The target is molybdopterin-guanine dinucleotide biosynthesis protein B from Marininema.

Target sequence: MTRHHPPVLQIVGHANSGKTTLITQLVAQLSTMGYRVGTIKHHSGKLELDTRGKDSWLHREAGAVPVTLVSQNQTAVYYSQPRSLAELLLHYSQTDLVLVEGFKRENYPKWALLKTGESLDWLEELTYLEAVVVSEPVGHFPYDVYYTHEVGQMARMLSRKIDLEKG

Starting nanobody, numbered sequentially along the chain: QVQLQESGGGLVQPGGSLRLSCIASGRTSDIISMGWFRQVPGKERTFVSGILFSDDKTYYVNSVKGRFTISRDRAKNTVYLQMNSLKPEDTAVYYCAATIYNSPEIYWGQGTQVTVSS

Predicted structure:
Amino acid sequence: MTRHHPPVLQIVGHANSGKTTLITQLVAQLSTMGYRVGTIKHHSGKLELDTRGKDSWLHREAGAVPVTLVSQNQTAVYYSQPRSLAELLLHYSQTDLVLVEGFKRENYPKWALLKTGESLDWLEELTYLEAVVVSEPVGHFPYDVYYTHEVGQMARMLSRKIDLEKG
Amino acid sequence: QVQLQESGGGLVQPGGSLRLSCIASGRTSDIISMGWFRQVPGKERTFVSGILFSDDKTYYVNSVKGRFTISRDRAKNTVYLQMNSLKPEDTAVYYCAATIYNSPEIYWGQGTQVTVSS
Repeated sequence: MTRHHPPVLQIVGHANSGKTTLITQLVAQLSTMGYRVGTIKHHSGKLELDTRGKDSWLHREAGAVPVTLVSQNQTAVYYSQPRSLAELLLHYSQTDLVLVEGFKRENYPKWALLKTGESLDWLEELTYLEAVVVSEPVGHFPYDVYYTHEVGQMARMLSRKIDLEKG
Repeated sequence: QVQLQESGGGLVQPGGSLRLSCIASGRTSDIISMGWFRQVPGKERTFVSGILFSDDKTYYVNSVKGRFTISRDRAKNTVYLQMNSLKPEDTAVYYCAATIYNSPEIYWGQGTQVTVSS
């Protein structure tokens, strides 16, 4: 059995810390460097992804699982139950890297976004924390540090990670 | 917020060479990277080459390695794609692309046609 997922990096942080902004900037940057990047986002709580009354919604309400909707330019697949991060990653074999927004209790490499002045206690609960990302200069800090304006440098670090996995 | 203008496309015989240029204007101080994609009618735009502005690290799709060279003129906000040993399968519209700090968008030029035909 030789199934492998691509490298994974979790981007974690409190609400409004800038996770989505960072991820979208990294995706755009890595794409213009020739990498295929996938993303996964954790949403806590219940969420209605489809529109009530659409054909695909009606299929799901009738008990179909999964339901796939294909258009001229897009494909969506709906599952009726949550899927684990490990299961989801099996679908990313065609990507070079997966950026995961959230899932902070999962055990993949992580970068943590910090707000200015935020307590650092929650960082001690994280596994595989590799770096923190901040918007303003910090004093002594016990983690590797990137700044939010250093997207190019962050993308280069991720490029190296991708290239090492490819051999 | 960044405008890109390509030039240098044209018709060339197999084995020939072309040099594409892309001039950036607007928020050029915020550029993180620039590069080239190409598109054949009816297909998606695909990556060709890129250059990261922080350290001039270059990237290429495997099919052009050794034949194409990306470079830039730091003073002119211009990126070049030297295309040597051109093949019929290199025929496409070539688009300049740029990324800038604090924007999720990839900025695109209008494209320049490259045609390799015997």

Nothing here is measured experimentally; the structures and the effects on binding are all computational predictions.

We begin with p.Thr99Gln+p.Tyr101His, in the nanobody's CDR3, and the pair is predicted to be strongly deleterious. In the starting design, Thr99 rests against target Ala28 and Thr32 and hydrogen-bonds to target Gln29, while Tyr101 only grazes the surface. The variant cannot be placed reliably on the target. Glutamine may be too long for this spot, but we cannot separate the two substitutions. The starting design remains our parent sequence.

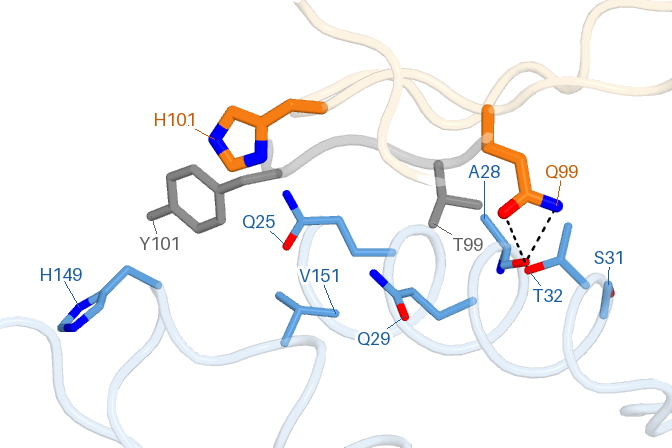
Here is p.Thr99Gln+p.Tyr101His near target Ala28, Gln29, Thr32 and His149, with old side chains gray, new ones orange and target residues blue. Throughout, dashed lines are the polar contacts of just the one model drawn; the text counts only contacts that most of the models share.

Next is p.Asp55Trp+p.Asn102Leu, in CDR2 and CDR3, which is predicted to be very harmful. Asp55 forms a salt bridge with target Arg156, whereas Asn102 just brushes target Gln25. With both turned hydrophobic, no convincing binding arrangement emerges, perhaps because a bulky ring now replaces the charge facing the arginine. We keep neither.

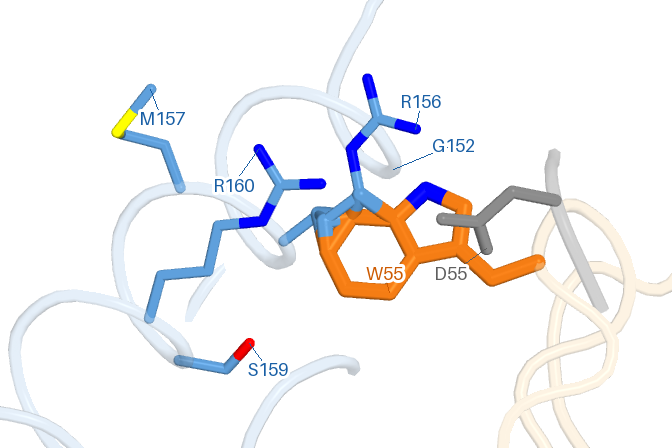
The p.Asp55Trp substitution is shown with target Arg156, Ser159 and Arg160.

What about p.Thr99Ala alone? It is predicted to be severely deleterious, and we set it aside. Alanine lacks both the hydroxyl that can bond to target Gln29 and some of the bulk that meets target Ala28 and Thr32. Threonine appears to matter in this parent sequence, but without a dependable model of the variant we cannot say whether through bonding, packing or loop shape.

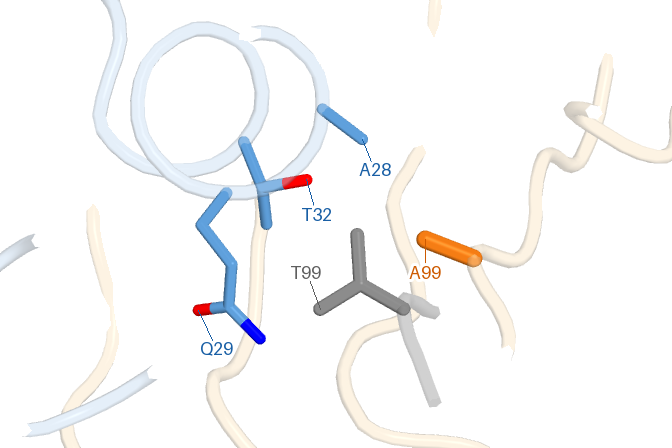
Here p.Thr99Ala appears beside target Ala28, Gln29 and Thr32.

Now take p.Ile32Val+p.Tyr59Phe, in CDR1 and CDR2, a variant predicted to be neutral. The shorter Val32 still touches target Gln29 but no longer target Val151, and Phe59 keeps target Met33 while losing target Tyr35. The backbone of nanobody Asn102 gains a hydrogen bond to target Gln25, which may offset those losses. The parent sequence stays.

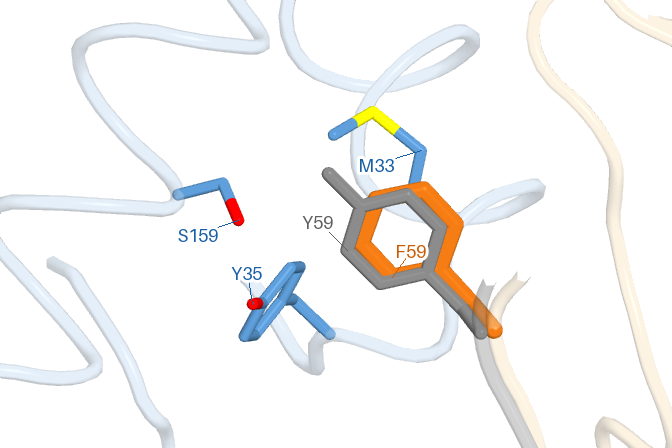
This view shows p.Tyr59Phe with target Met33, Tyr35 and Ser159.

The CDR1 substitution p.Ser33Val is predicted to be beneficial. Serine hydrogen-bonds to target Gln29 and Thr32; valine instead nestles against both and reaches target Met33. Elsewhere, Asn102 gains the backbone bond to target Gln25, Thr99 loses its bond to target Gln29, and Ile106 leaves target Thr32. A small nonpolar group seems to suit this face of the target helix better than a hydroxyl. Val33 enters the parent sequence.

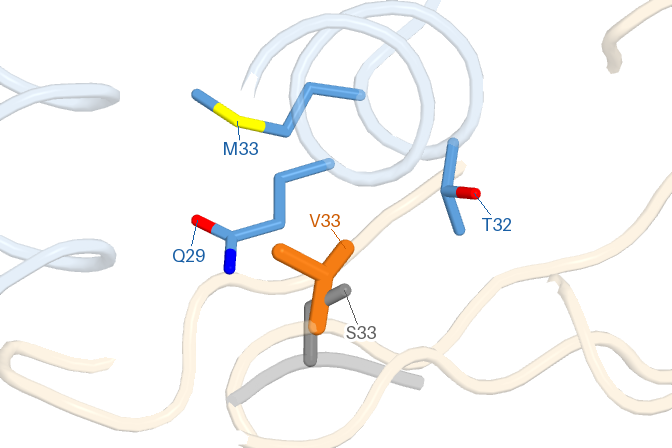
Target Gln29, Thr32 and Met33 are drawn around p.Ser33Val.

For p.Gly35Asn+p.Tyr101Asp, in CDR1 and CDR3, the effect is predicted to be very harmful. Gly35 lies just within reach of target Thr32, and Tyr101 now leans on target His149. The variant has no trustworthy placement. There may be no room for a side chain at position 35, or the short aspartate may be a poor replacement for the ring. Both are dropped.

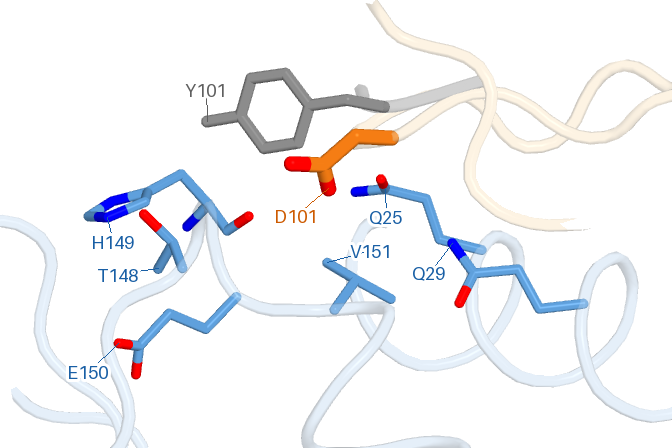
Here p.Tyr101Asp is laid onto the parent's pose, near target His149, Glu150 and Val151.

In the same two loops, p.Ile32Phe+p.Tyr101Glu is predicted to be helpful. Where Ile32 touches only target Gln29, phenylalanine also spans target Met33 and Gly152, bridging two helices. Glu101 trades the tyrosine's contact with target His149 for a hydrogen bond to the backbone of target Gly152, which a shorter aspartate might not reach.

Their neighbours adjust too. Leu52 meets target Met33, the Ile100 backbone bonds to target Gln29, and Asn102 bonds to the backbone of target His149. Meanwhile, Val33 loses target Gln29 and Met33, and the Asp55 salt bridge opens. We cannot credit either substitution alone, and both go forward.

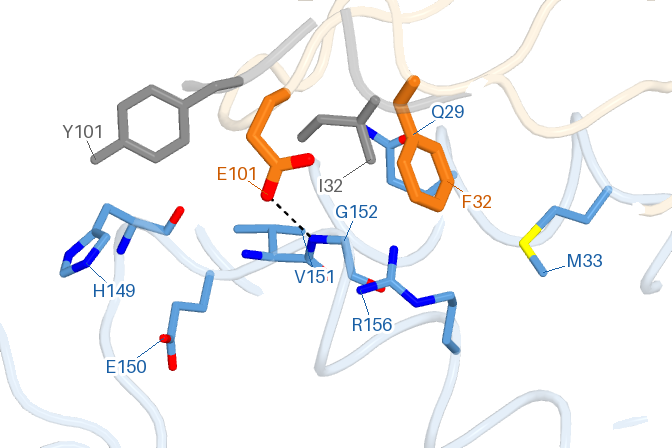
We see p.Ile32Phe+p.Tyr101Glu with target Gln29, Met33, His149 and Gly152.

Within CDR3, p.Ile100Leu+p.Pro104Gln is predicted to be beneficial. Leu100 preserves the backbone hydrogen bond to target Gln29, and the Glu101 backbone now bonds there as well. Gln104 retains proline's contacts with target Thr24 and Gln25 and extends to target Thr21. Longer reach, or a backbone freed from the proline ring, could explain the gain. This becomes the parent sequence.

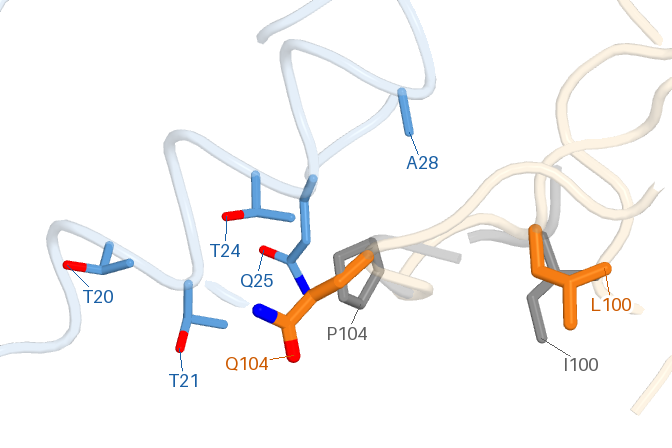
The pair p.Ile100Leu+p.Pro104Gln is shown with target Thr21, Thr24 and Gln25.

Then comes p.Asp55Glu+p.Ser103Ile, in CDR2 and CDR3, and it is predicted to be deleterious. Asp55 has no stable contact at this stage, and glutamate only skims target Arg156; residue 103 hardly meets target Gln25 either way. The cost may be indirect: Glu101 loses its bonds to the target backbone at Val151 and Gly152, and Gln104 leaves target Thr21. New contacts from nanobody Thr99, Asn102 and Ile106 apparently do not compensate, and the parent sequence stands.

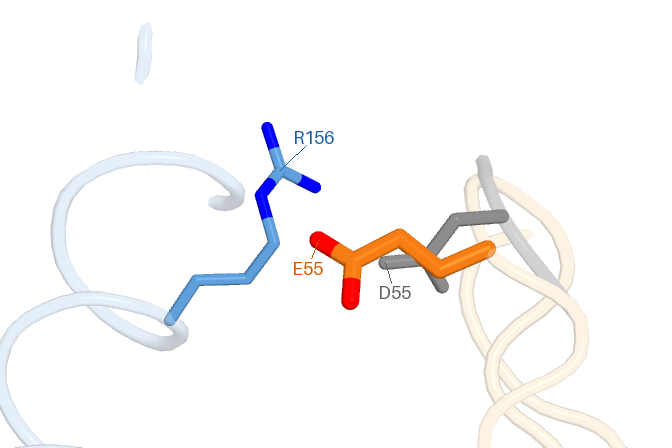
Here p.Asp55Glu is drawn with target Arg156.

In CDR2, p.Gly50His+p.Ser54Asp is predicted to be harmless, though no improvement. Both original residues make only glancing contact. His50 now lies against target Met33 and bonds to its backbone, while Asp54 and Asp55 form salt bridges with target Arg156. However, Tyr59 loses target Met33 and Tyr35, and framework Phe47 loses target Thr32. The new contacts seem to be paid for with old ones, and we leave the parent sequence unchanged.

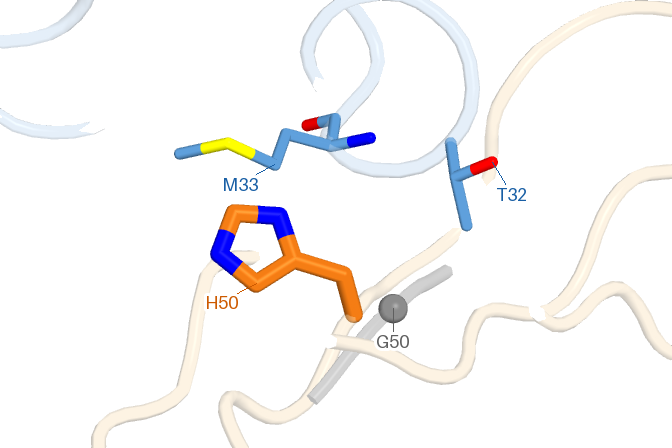
This close-up shows p.Gly50His beside target Thr32 and Met33.

Staying in CDR2, p.Gly50Asp+p.Leu52Phe is predicted to be strongly deleterious. In the parent, Gly50 sits close to target Thr32, and Leu52 fits against target Met33 and Arg156. No credible complex is found for the variant, so we discard it. A partly buried charge or an oversized ring could be responsible; the tolerated histidine suggests that losing glycine is not explanation enough.

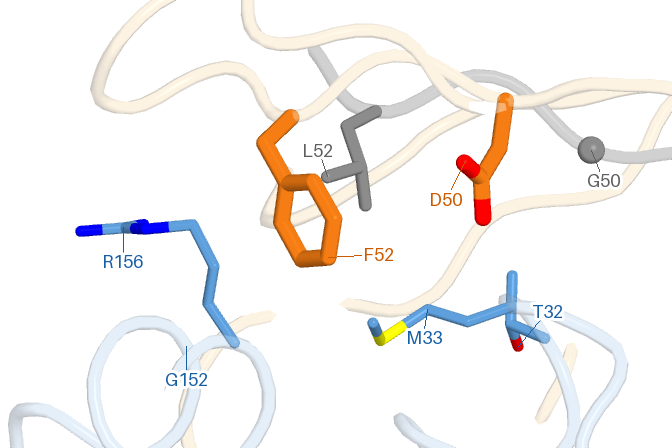
Target Thr32, Met33 and Arg156 accompany p.Gly50Asp+p.Leu52Phe.

Back in CDR3, p.Thr99Ala+p.Asn102Thr is predicted to be helpful. Ala99 keeps target Ala28 and Gln29 but gives up target Thr32. Thr102, like asparagine, touches target His149 and bonds through its backbone to target Gln25. The Asp55 salt bridge returns, and Gln104 slips off target Gln25.

These contacts do not clearly explain the gain. Notice, though, that p.Thr99Ala was predicted to be very harmful in the starting design. Perhaps the loop, now holding target Gln29 through its backbone, depends less on Thr99, or perhaps Thr102 compensates. We carry both substitutions forward.

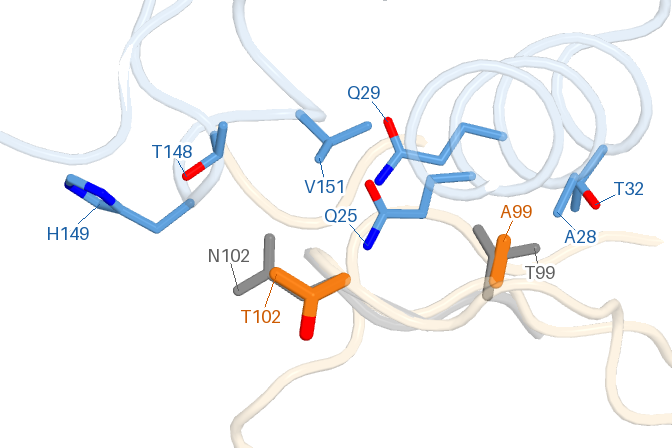
Here is p.Thr99Ala+p.Asn102Thr with target Gln25, Ala28, Gln29 and His149.

Further along CDR3, p.Glu105Trp+p.Ile106Asp is predicted to be severely harmful. Ile106 covers target Ala28, which Glu105 scarcely reaches, and the variant's position on the target becomes uncertain. Aspartate is plausibly a poor partner for alanine's methyl group, although the large tryptophan may also disturb the loop. Neither is kept.

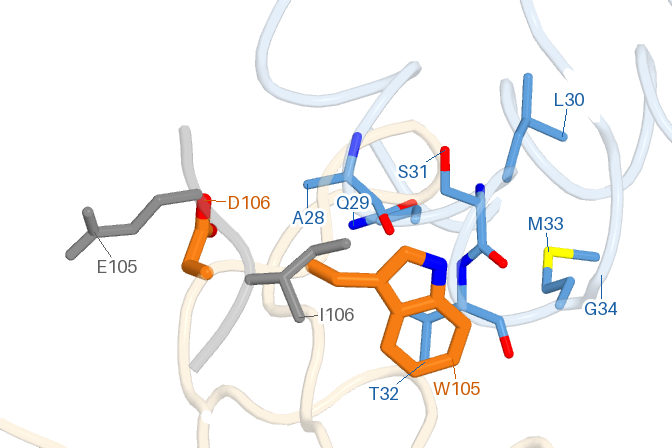
The pair p.Glu105Trp+p.Ile106Asp is overlaid on the parent's pose, by target Ala28, Ser31 and Thr32.

Consider p.Phe32His+p.Ala97Leu, in CDR1 and CDR3. It is predicted to be highly deleterious. Phe32 by now sits among target Gln29, Met33, Gly152, Ala155 and Arg156, while Ala97 lightly touches target Thr32. The variant yields no reliable complex. Histidine may be too polar for that niche, or leucine may crowd the base of CDR3. We retain the parent sequence.

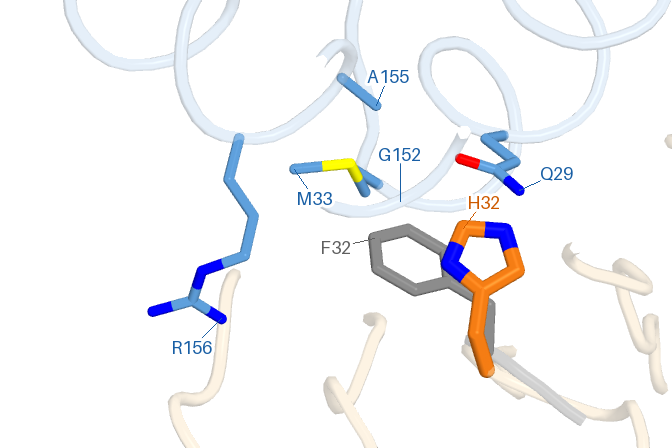
Laid onto the parent's pose, p.Phe32His appears among target Gln29, Met33, Gly152, Ala155 and Arg156.

The variant p.Phe32Asn+p.Gln104Tyr is predicted to be very harmful too. Asn32 hydrogen-bonds to target Gln29 but abandons the rest of the phenylalanine's niche. Tyr104 lies on target Thr24 and Gln25, without glutamine's hydrogen bond to the former or its reach to target Thr21. The Asp55 salt bridge also goes. Although Lys57 pairs with target Asp163 and Tyr59 bonds to target Ser159, these polar gains seem unable to cover the losses, and the variant is dropped.

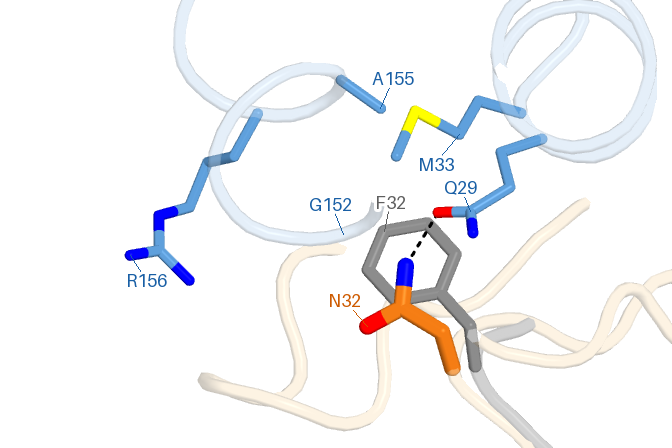
We see p.Phe32Asn with target Gln29, Met33, Gly152, Ala155 and Arg156.

The reversion p.Gln104Pro is predicted to be deleterious. Proline touches target Thr24 and Gln25, but misses target Thr21 and cannot make glutamine's hydrogen bond to target Thr24. The backbone bonds from Glu101 to target Gln29 and from Thr102 to target Gln25 also disappear. Because this substitution stands alone, it supports a role for Gln104 itself, probably in both direct contact and loop shape. Glutamine stays.

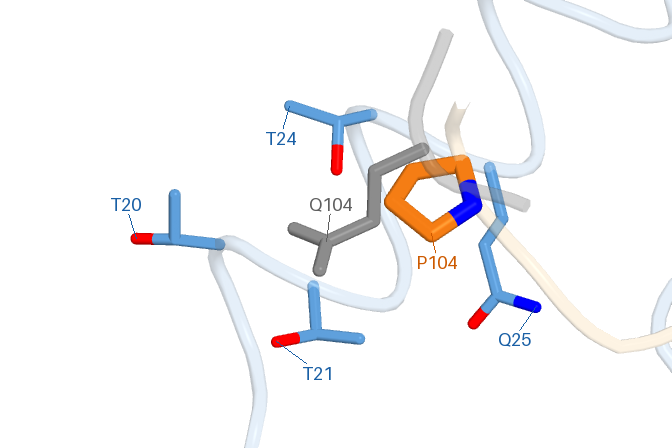
This view shows p.Gln104Pro with target Thr21, Thr24 and Gln25.

The best design therefore carries p.Ile32Phe+p.Ser33Val+p.Thr99Ala+p.Ile100Leu+p.Tyr101Glu+p.Asn102Thr+p.Pro104Gln. Together these are predicted to be strongly beneficial relative to the start, and the interface is modelled with confidence.

Its sequence is: QVQLQESGGGLVQPGGSLRLSCIASGRTSDIFVMGWFRQVPGKERTFVSGILFSDDKTYYVNSVKGRFTISRDRAKNTVYLQMNSLKPEDTAVYYCAAALETSQEIYWGQGTQVTVSS

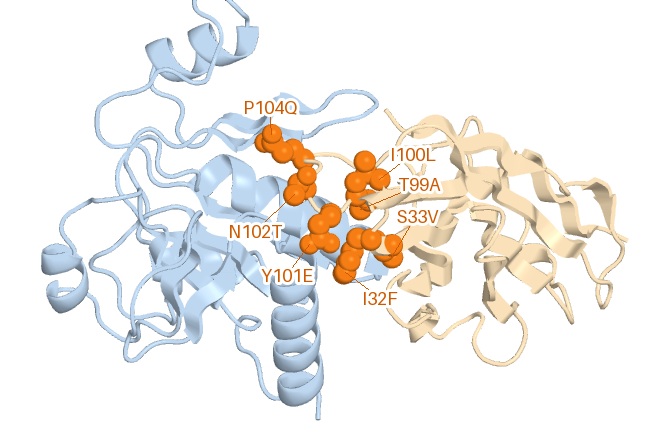
The whole final complex has the target pale blue and the nanobody pale orange, with side chains that differ from the start as orange spheres.

So what does this target want from a binder? The predictions favor nonpolar cover for the target helix from Ala28 to Met33. On the nanobody, that means an aromatic Phe32 reaching across to the neighbouring helix and a compact Val33, supported by Leu52, Tyr59, Ile106 and framework Phe37 and Phe47. Position 99 is best kept small, with alanine favored only in the later background.

Around that centre, they favor well-placed polar groups: a CDR3 backbone at positions 100 to 102 that bonds to target Gln25 and Gln29, Glu101 reaching the target backbone at Val151 and Gly152, Gln104 beside target Thr21 and Thr24, and Ser54 and Asp55 facing target Arg156.

They argue against proline at nanobody position 104. Less certainly, since these substitutions come in pairs, they also disfavor polar replacements for Phe32, aspartate at 50 or 106, and extra bulk at 35, 52, 55 or 97.